Reading a nanobody interface on a DUF4174 domain, one design at a time

Target, a DUF4174 domain-containing protein from Christiangramia: MKKLLIFVLTLITYSTMTSQSIADFQWKNRLIVVFTDSINSQKFQEQLELFKNEMDGFNDRKLKLIHHLPHKKQIVLPEVSEWQDSSFYKKNKKKKAADFEVILIGLDGGVKLRQYRLVETKEIFDLIDSMPMRQSEIRENN
Starting binder, a nanobody: EVQLVESGGGLVQAGGSLRLSCVASGITSGLLQAAWYRQPPGNERDWVATILWSVPLYADSVKGRFTVSRDNAKNTLYLQMNSLEPEDTATYYCWDFLTKIWGQGTLVTVSS

Computed backbone of the complex, before any changes:
């Protein structure tokens, strides 16, 4: 009886793990969302390469990098998730014909930057660090 | 059927090196996004390293000592483990993010 109860609780815990939508990150994380139409996109790889050694800076800013294909997404920094179904692409990629689009979503869920080229770490961090919510975070942590 | 098979585990003295391999079969392009995990005896499975295409990421505990790499032509993921310590003793598993399949594991034992 006790072993069966523990097993059931474990299964319930695992079975309630659901995919997070982009909206679920509001007031928890800032997001960089990179859109392309192919898993093999060279620009996914180049953008990840620019950020890969900045995991402390991502954590400090509550920042996640998300790769988004037309129907699924994956967190790739600071941790790597499984691919999850997501409809965010269709509603939120502005240039459907562009082969690369990147946005920064603030804590409030608003788009703070939209670009069609690779973005540098300094560009993103400087923009985040200029925001009142970020400046408040820095004062609280110091 | 898609299978991942790890190999290269064994007994090694502290300070030694091992190279693990994970071969994907039953698929033409496996391990495009892949990871190594390890499970120490009596403990939970811990993340070790991930490779996304050619971009590697490492847990702090192995950074500088372990190198993950991938050979697309051979459908093979590698883990080069140098400067091994007794706390690296574990069963090592490979994971493929796209097929969502685990290998069966290969045991690494590091003696002091």
């Amino acid at each position: 009886m006790k072993k069966l109860l523990i097993f059931v609780l474990t299964l319930i815990t695992y079975s309630t793990m659901t995919s997070q939508s982009i909206a679920d990150f509001q007031w928890k994380n800032r997001l960089i969302v990179v859109f392309t139409d192919s898993i093999n996109s060279q620009k996914f790889q180049e953008q990840l390469e620019l950020f890969k050694n900045e995991m402390d800076g991502f954590n400090d800013r509550k920042l996640k990098l998300i790769h988004h294909l037309p129907h699924k997404k994956q967190i790739v920094l600071p941790e790597v998730s499984e691919w999850q179904d997501s409809s965010f692409y269709k509603k939120n990629k502005k240039k459907k014909a562009a082969d690369f689009e990147v946005i920064l979503i603030g804590l409030d869920g608003g788009v703070k930057l939209r670009q069609y080229r690779l973005v540098e770490t300094k560009e993103i961090f400087d923009l985040i660090d200029s925001m009142p919510m970020r400046q408040s975070e820095i004062r609280e942590n110091n | 059927e898609v299978q991942l098979v790890e190999s290269g585990g064994g007994l090694v003295q502290a300070g030694g090196s091992l190279r693990l391999s994970c071969v994907a079969s039953g698929i033409t392009s496996g391990l495009l996004q892949a990871a190594w995990y390890r499970q120490p005896p009596g403990n939970e499975r811990d993340w070790v390293a991930t490779i996304l295409w050619s971009v590697p990421l490492y847990a702090d505990s192995v950074k500088g000592r372990f190198t993950v790499s991938r050979d697309n032509a051979k459908n093979t993921l590698y883990l080069q483990m140098n400067s091994l310590e007794p706390e690296d003793t574990a069963t090592y598993y490979c994971w493929d993010f796209l097929t969502k399949i685990w290998g069966q594991g290969t045991l690494v034992t590091v003696s002091s």

Residues were numbered sequentially along each chain as shown, not by an antibody numbering scheme. Every structure, contact and outcome described here was computed by a model; none was measured in an experiment.

The site on the target combined three surfaces. A helix offered Gln45, Leu48, Glu49 and Lys52; strands offered Gln74 and Val76; loops offered Ile39, Val80, Ser81, Glu82 and Trp83. It was therefore a greasy patch with polar and charged groups around it. In the starting nanobody, Gln33 in CDR1 hydrogen-bonded to target Gln74 and Trp83. From CDR2, Leu52, Trp53, Val55 and Leu57 lay against the helix and its surroundings. From CDR3, Trp95, Phe97 and Leu98 covered the loop from Val80 to Trp83. This nanobody was the first reference, and each design below was compared with the best one found up to that point.

The first design carried two mutations, serine 54 to leucine in CDR2 and phenylalanine 97 to lysine in CDR3. It underperformed the reference in silico by a wide margin. Ser54 had only grazed target Gln45, while Phe97 had packed against Val80 and Ser81. The model could not place the new design with confidence, so its contacts are unknown. A likely factor is that lysine put a charge where an aromatic ring had rested on Val80, but the two mutations were not separated. The reference was unchanged.

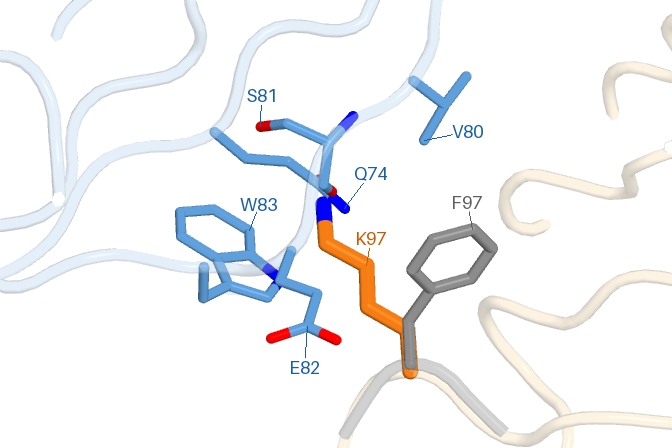
Close-up of phenylalanine 97 to lysine, laid onto the earlier design's pose, with the old side chain in gray, the new one in orange and target residues Gln74, Val80, Ser81, Glu82 and Trp83 in blue. Each close-up shows one of several predicted models, with close polar atoms joined by dashes; the text goes by what most predictions agree on, which may be fewer bonds.

The next design paired leucine 52 to isoleucine in CDR2 with phenylalanine 97 to tryptophan in CDR3. A predicted loss followed, plain but not drastic. Ile52 kept Leu48 but gave up Val76 and Val80. Trp97 held Val80 and Ser81 and added Glu82, while neighboring Trp95 lost its own contact with Glu82. The larger ring may have crowded its neighbor, though the isoleucine could equally account for the loss. The reference stayed in place.

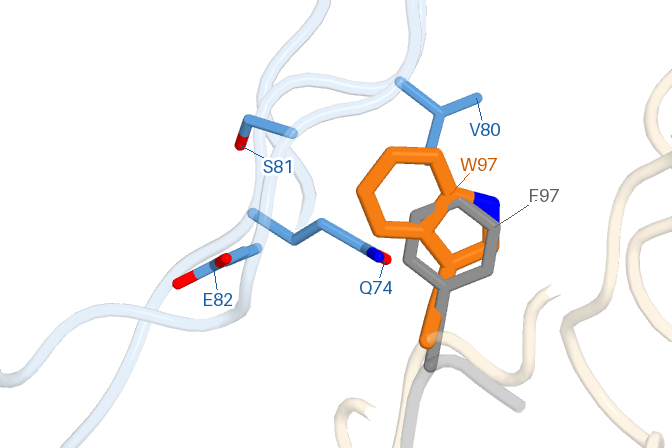
Close-up of phenylalanine 97 to tryptophan, with target residues Gln74, Val80, Ser81 and Glu82.

A single mutation came next, serine 54 to aspartate in CDR2. It was predicted to be strongly harmful. Ser54 made only a slight contact with Gln45, and the model found no reliable placement for the aspartate version. The new negative charge sat near a helix that includes Glu49, which may have been unfavorable, but Lys52 is on the same helix and the contacts do not settle the matter. The reference still had serine here.

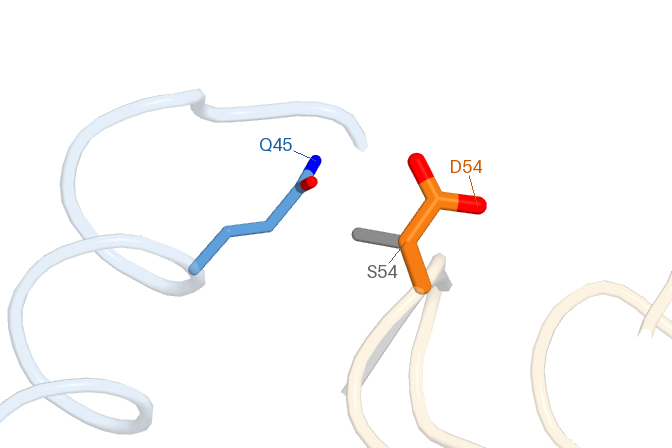
Close-up of serine 54 to aspartate, laid onto the earlier design's pose, with target residue Gln45.

Another single mutation followed, valine 55 to alanine in CDR2. This design was expected to hurt binding badly. Val55 had packed on Leu48 and Lys52 of the target helix, and with alanine the predicted placement was no longer dependable. Alanine is also nonpolar but smaller, so the likely cost was lost packing against the helix. Since nothing else changed, the loss belongs to this position. Valine was kept.

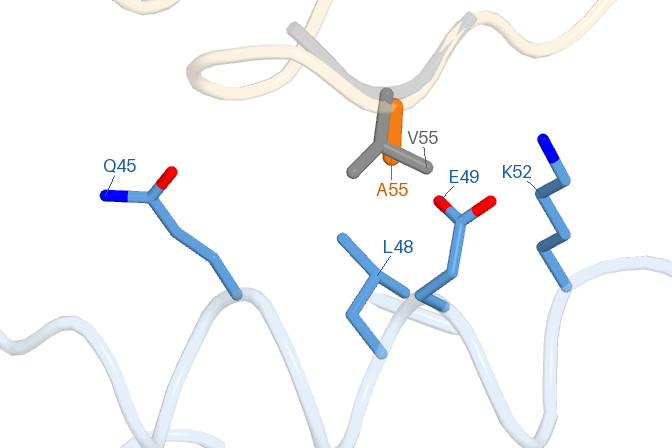
Close-up of valine 55 to alanine, laid onto the earlier design's pose, with target residues Gln45, Leu48, Glu49 and Lys52.

Two CDR2 mutations were then combined, tryptophan 53 to serine and leucine 57 to alanine. The design fell far behind the reference in silico. Trp53 had hydrogen-bonded through its side chain to the backbone of Ile39 and packed on Ile39, Phe44, Gln45 and His67; Leu57 had packed on Lys52 and Leu77. Both replacements were smaller, and no trustworthy pose emerged. Lost packing is a reasonable inference, but the share due to each mutation is unknown. Neither was carried forward.

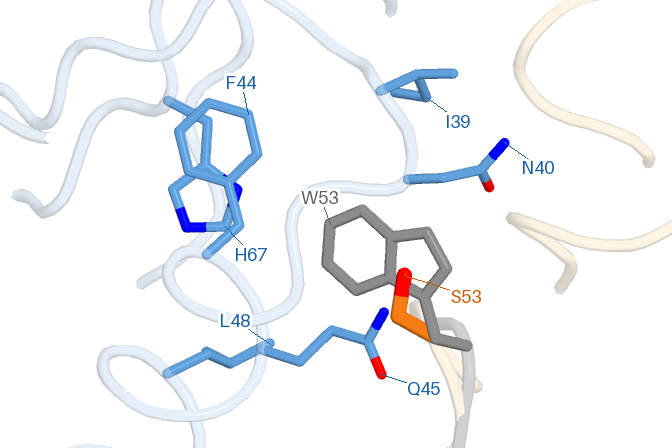
Close-up of tryptophan 53 to serine, laid onto the earlier design's pose, with target residues Ile39, Asn40, Phe44, Gln45, Leu48 and His67.

Serine 54 to asparagine in CDR2 was tried together with lysine 100 to threonine in CDR3. A large predicted loss resulted. Both original residues touched the target only lightly, Ser54 at Gln45 and Lys100 at Glu82 and Trp83. Threonine removed a positive charge near the negative Glu82, which may have mattered, but the pair cannot be untangled. The reference was retained.

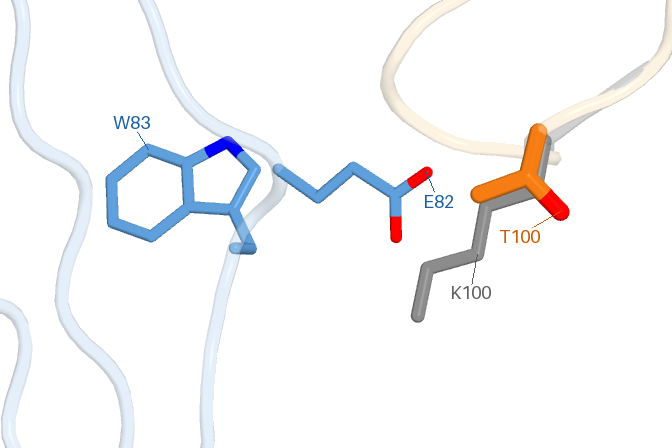
Close-up of lysine 100 to threonine, laid onto the earlier design's pose, with target residues Glu82 and Trp83.

The following design joined leucine 57 to alanine in CDR2 with lysine 100 to arginine in CDR3. It, too, was predicted to be far worse. Arginine preserved the positive charge beside Glu82, so charge loss cannot be the explanation here. Alanine again shortened the side chain that had reached Lys52 and Leu77, a plausible cause, although the arginine was not tested alone. Leu57 and Lys100 both remained.

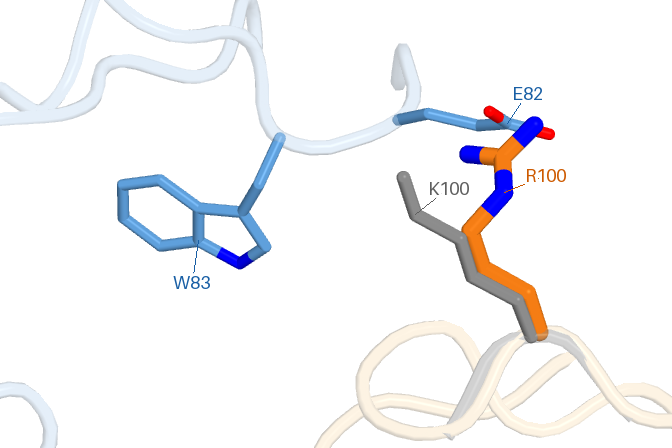
Close-up of lysine 100 to arginine, laid onto the earlier design's pose, with target residues Glu82 and Trp83.

In CDR3, phenylalanine 97 to isoleucine was combined with lysine 100 to arginine. The design was expected to hurt binding severely. Isoleucine is hydrophobic like phenylalanine but has no aromatic ring to set against Val80 and Ser81. That may have contributed, yet the model gave no firm placement and the arginine was also present. The reference did not change.

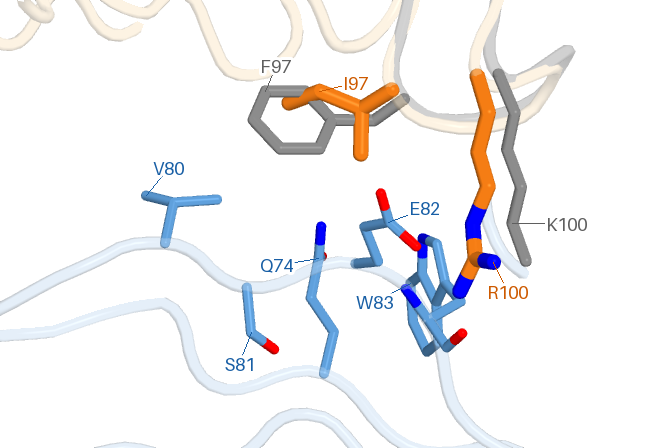
Close-up of phenylalanine 97 to isoleucine and lysine 100 to arginine, laid onto the earlier design's pose, with target residues Gln74, Val80, Ser81, Glu82 and Trp83.

Isoleucine at position 97 appeared again, this time with leucine 52 to glycine in CDR2. The computed outcome was much poorer than the reference. Leu52 had packed on Leu48, Val76 and Val80, and glycine has no side chain with which to do so. Together the mutations removed an aliphatic group and an aromatic one from the same greasy patch, a likely reason for the loss. Both original residues were kept.

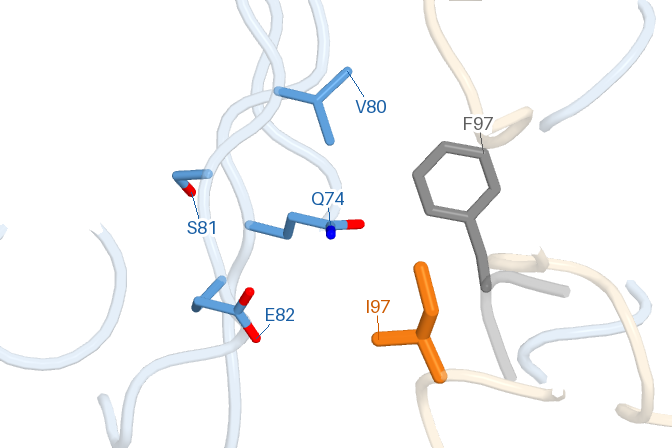
Close-up of phenylalanine 97 to isoleucine, with target residues Gln74, Val80, Ser81 and Glu82.

Then came serine 54 to lysine in CDR2 with leucine 98 to isoleucine in CDR3. This design outperformed the reference in silico. Lys54 still only brushed Gln45. Position 98 moved from packing on Trp83 to a light contact with Ile39, Trp53 traded Phe44 and His67 for Asn40, Val55 gained Glu49, and Leu52 lost Val76. These contacts do not clearly explain the gain, and the two mutations were not separated. Both were carried forward, so the new reference had Lys54 and Ile98.

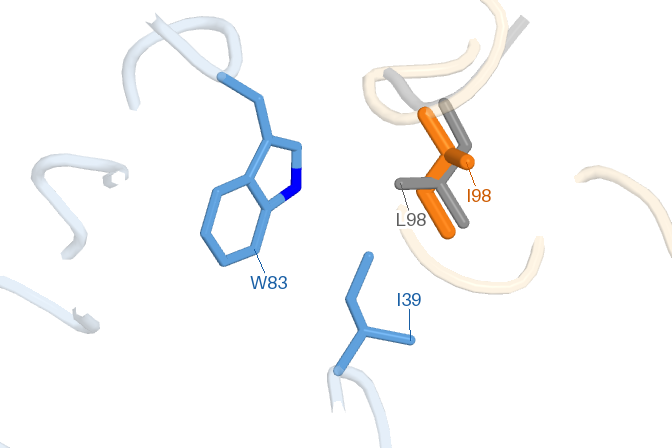
Close-up of leucine 98 to isoleucine, with target residues Ile39 and Trp83.

On that background, leucine 52 to phenylalanine was tested alone in CDR2. It was predicted to be harmful, to a plain degree. Leu52 had packed on Leu48 and Val80; Phe52 kept both and added Gln74 and Val76. The loss came despite more contact, perhaps because the bulkier ring fitted less comfortably. Leucine stayed in the reference.

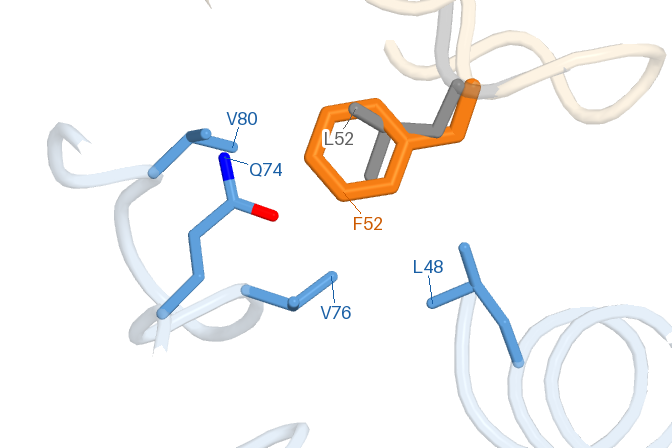
Close-up of leucine 52 to phenylalanine, with target residues Leu48, Gln74, Val76 and Val80.

The next pair was glutamine 33 to aspartate in CDR1 and threonine 50 to tyrosine in CDR2. A severe predicted loss followed. Gln33 had hydrogen-bonded to Gln74 and Trp83, whereas Thr50 had merely grazed Val80. Aspartate is shorter and negatively charged, so it may not have replaced those bonds, but the much larger tyrosine is an equally open suspect. Neither mutation was adopted.

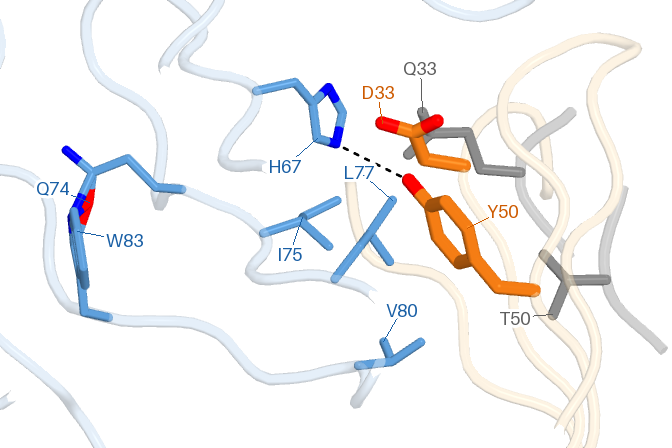
Close-up of glutamine 33 to aspartate and threonine 50 to tyrosine, with target residues His67, Gln74, Ile75, Leu77, Val80 and Trp83.

Leucine 52 to glutamine and proline 56 to asparagine, both in CDR2, were tested together. The design underperformed heavily in silico. Leu52 had faced Leu48 and Val80, where a polar glutamine is a poor match; Pro56 had made only slight contact with Lys52. The polarity change at 52 is the more natural suspect, not a proven one. The reference remained as before.

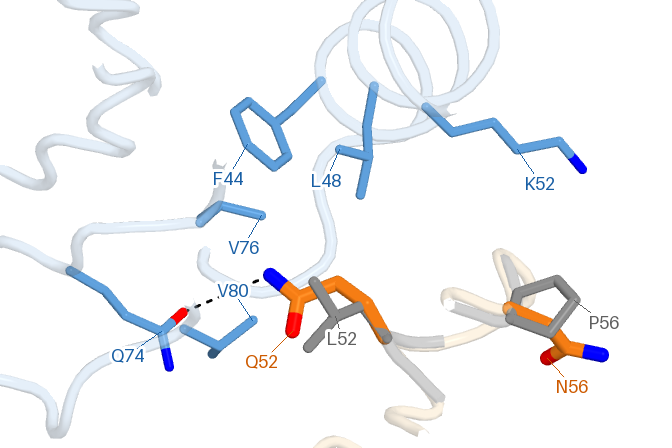
Close-up of leucine 52 to glutamine and proline 56 to asparagine, with target residues Phe44, Leu48, Lys52, Gln74, Val76 and Val80.

Two CDR3 mutations followed, tryptophan 95 to isoleucine and isoleucine 98 to valine. The design was expected to hurt, though not drastically. Ile95 kept no steady contact with the target, where Trp95 had packed on Glu82. Val98 packed on Ile39, but Trp53 lost its bond and packing there, turning to Asn40 and Phe44 instead. Losing the large Trp95 side chain may have cost more than Val98 returned. Trp95 and Ile98 were retained.

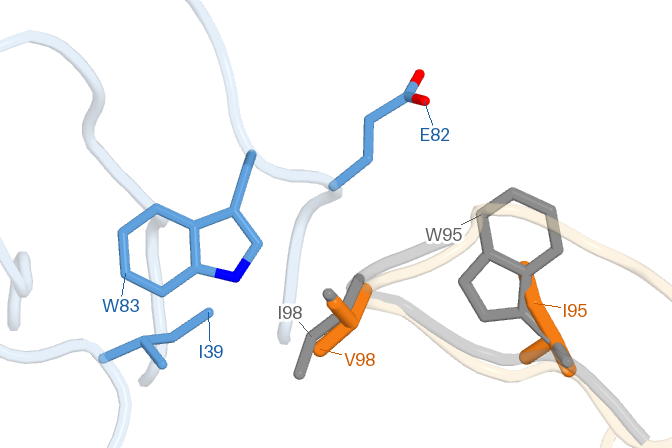
Close-up of tryptophan 95 to isoleucine and isoleucine 98 to valine, with target residues Ile39, Glu82 and Trp83.

Proline 56 to threonine in CDR2 was tested by itself. It was predicted to be helpful. Thr56 touched Lys52 as lightly as proline had, and Leu52 even lost its packing on Leu48, so the contacts do not explain the gain. The mutation was carried forward, and the reference now held Lys54, Thr56 and Ile98.

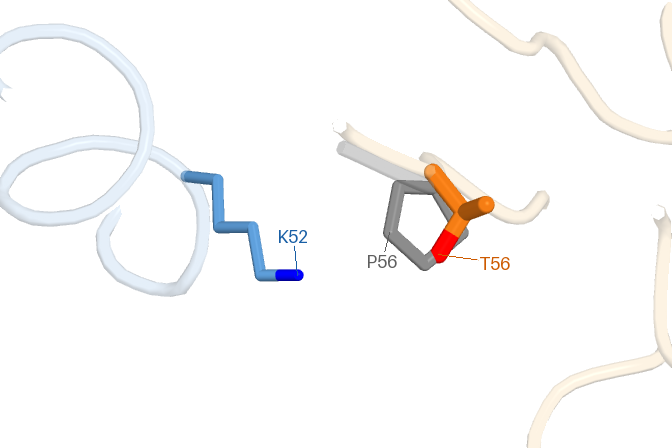
Close-up of proline 56 to threonine, with target residue Lys52.

Tryptophan 53 to glycine in CDR2 was joined with phenylalanine 97 to tyrosine in CDR3. A predicted gain resulted. Gly53 gave up the tryptophan's bond to the backbone of Ile39 and its packing on Ile39, Asn40 and Gln45. Tyr97 held Val80 and Ser81 just as phenylalanine had, and the backbone of Lys54 gained a hydrogen bond to Gln45. Tyrosine keeps the aromatic ring and adds a polar group, which may suit this mixed surface, but the credit cannot be divided. Both mutations were carried forward.

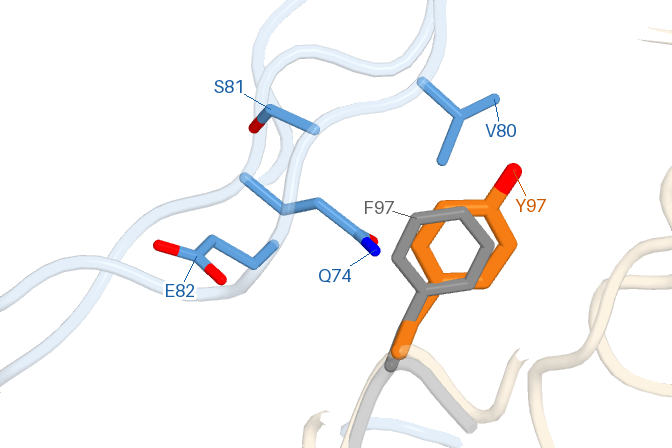
Close-up of phenylalanine 97 to tyrosine, with target residues Gln74, Val80, Ser81 and Glu82.

That design, with Gly53, Lys54, Thr56, Tyr97 and Ile98, was the best overall, and it was predicted to be far better than the starting nanobody.
Best design: EVQLVESGGGLVQAGGSLRLSCVASGITSGLLQAAWYRQPPGNERDWVATILGKVTLYADSVKGRFTVSRDNAKNTLYLQMNSLEPEDTATYYCWDYITKIWGQGTLVTVSS

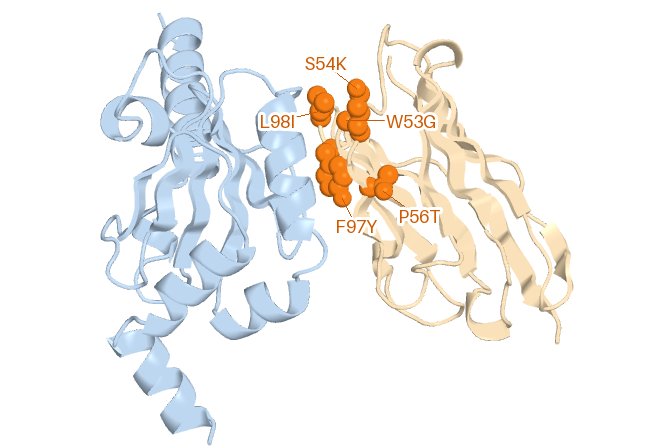
The whole final complex, target in pale blue and binder in pale orange, with the side chains that differ from the start shown as orange spheres.

What, then, did this target want from a binder, as far as the predictions go? They favored a nonpolar CDR2 face against the helix. Val55 was the clearest case, since alanine alone was strongly unfavorable. Leucine was the best residue tried at 52: phenylalanine alone was worse, and isoleucine, glycine and glutamine each lost in pairs. Leu57 packed on Lys52, and both designs with alanine there did badly, again in pairs.

In CDR3, the predictions favored an aromatic ring of moderate size at 97, facing Val80 and Ser81. Phenylalanine and tyrosine served, while lysine, isoleucine and tryptophan appeared only in losing pairs. Ile98 packed on Ile39 in the best design. Lys100 packed on Glu82 and bonded to the backbone of Trp83, so a positive side chain looks sensible, though arginine never appeared in a winning design. In CDR1, Gln33 bonded to Gln74 and Trp83, and a polar, uncharged side chain is the safer choice.

At the edge of the site, aspartate at 54 is best avoided, while lysine was accepted in a winning pair. Threonine was favored over proline at 56. Trp53 shows why contacts need careful reading: it touched much of the target, yet a design with glycine in its place was predicted to be better.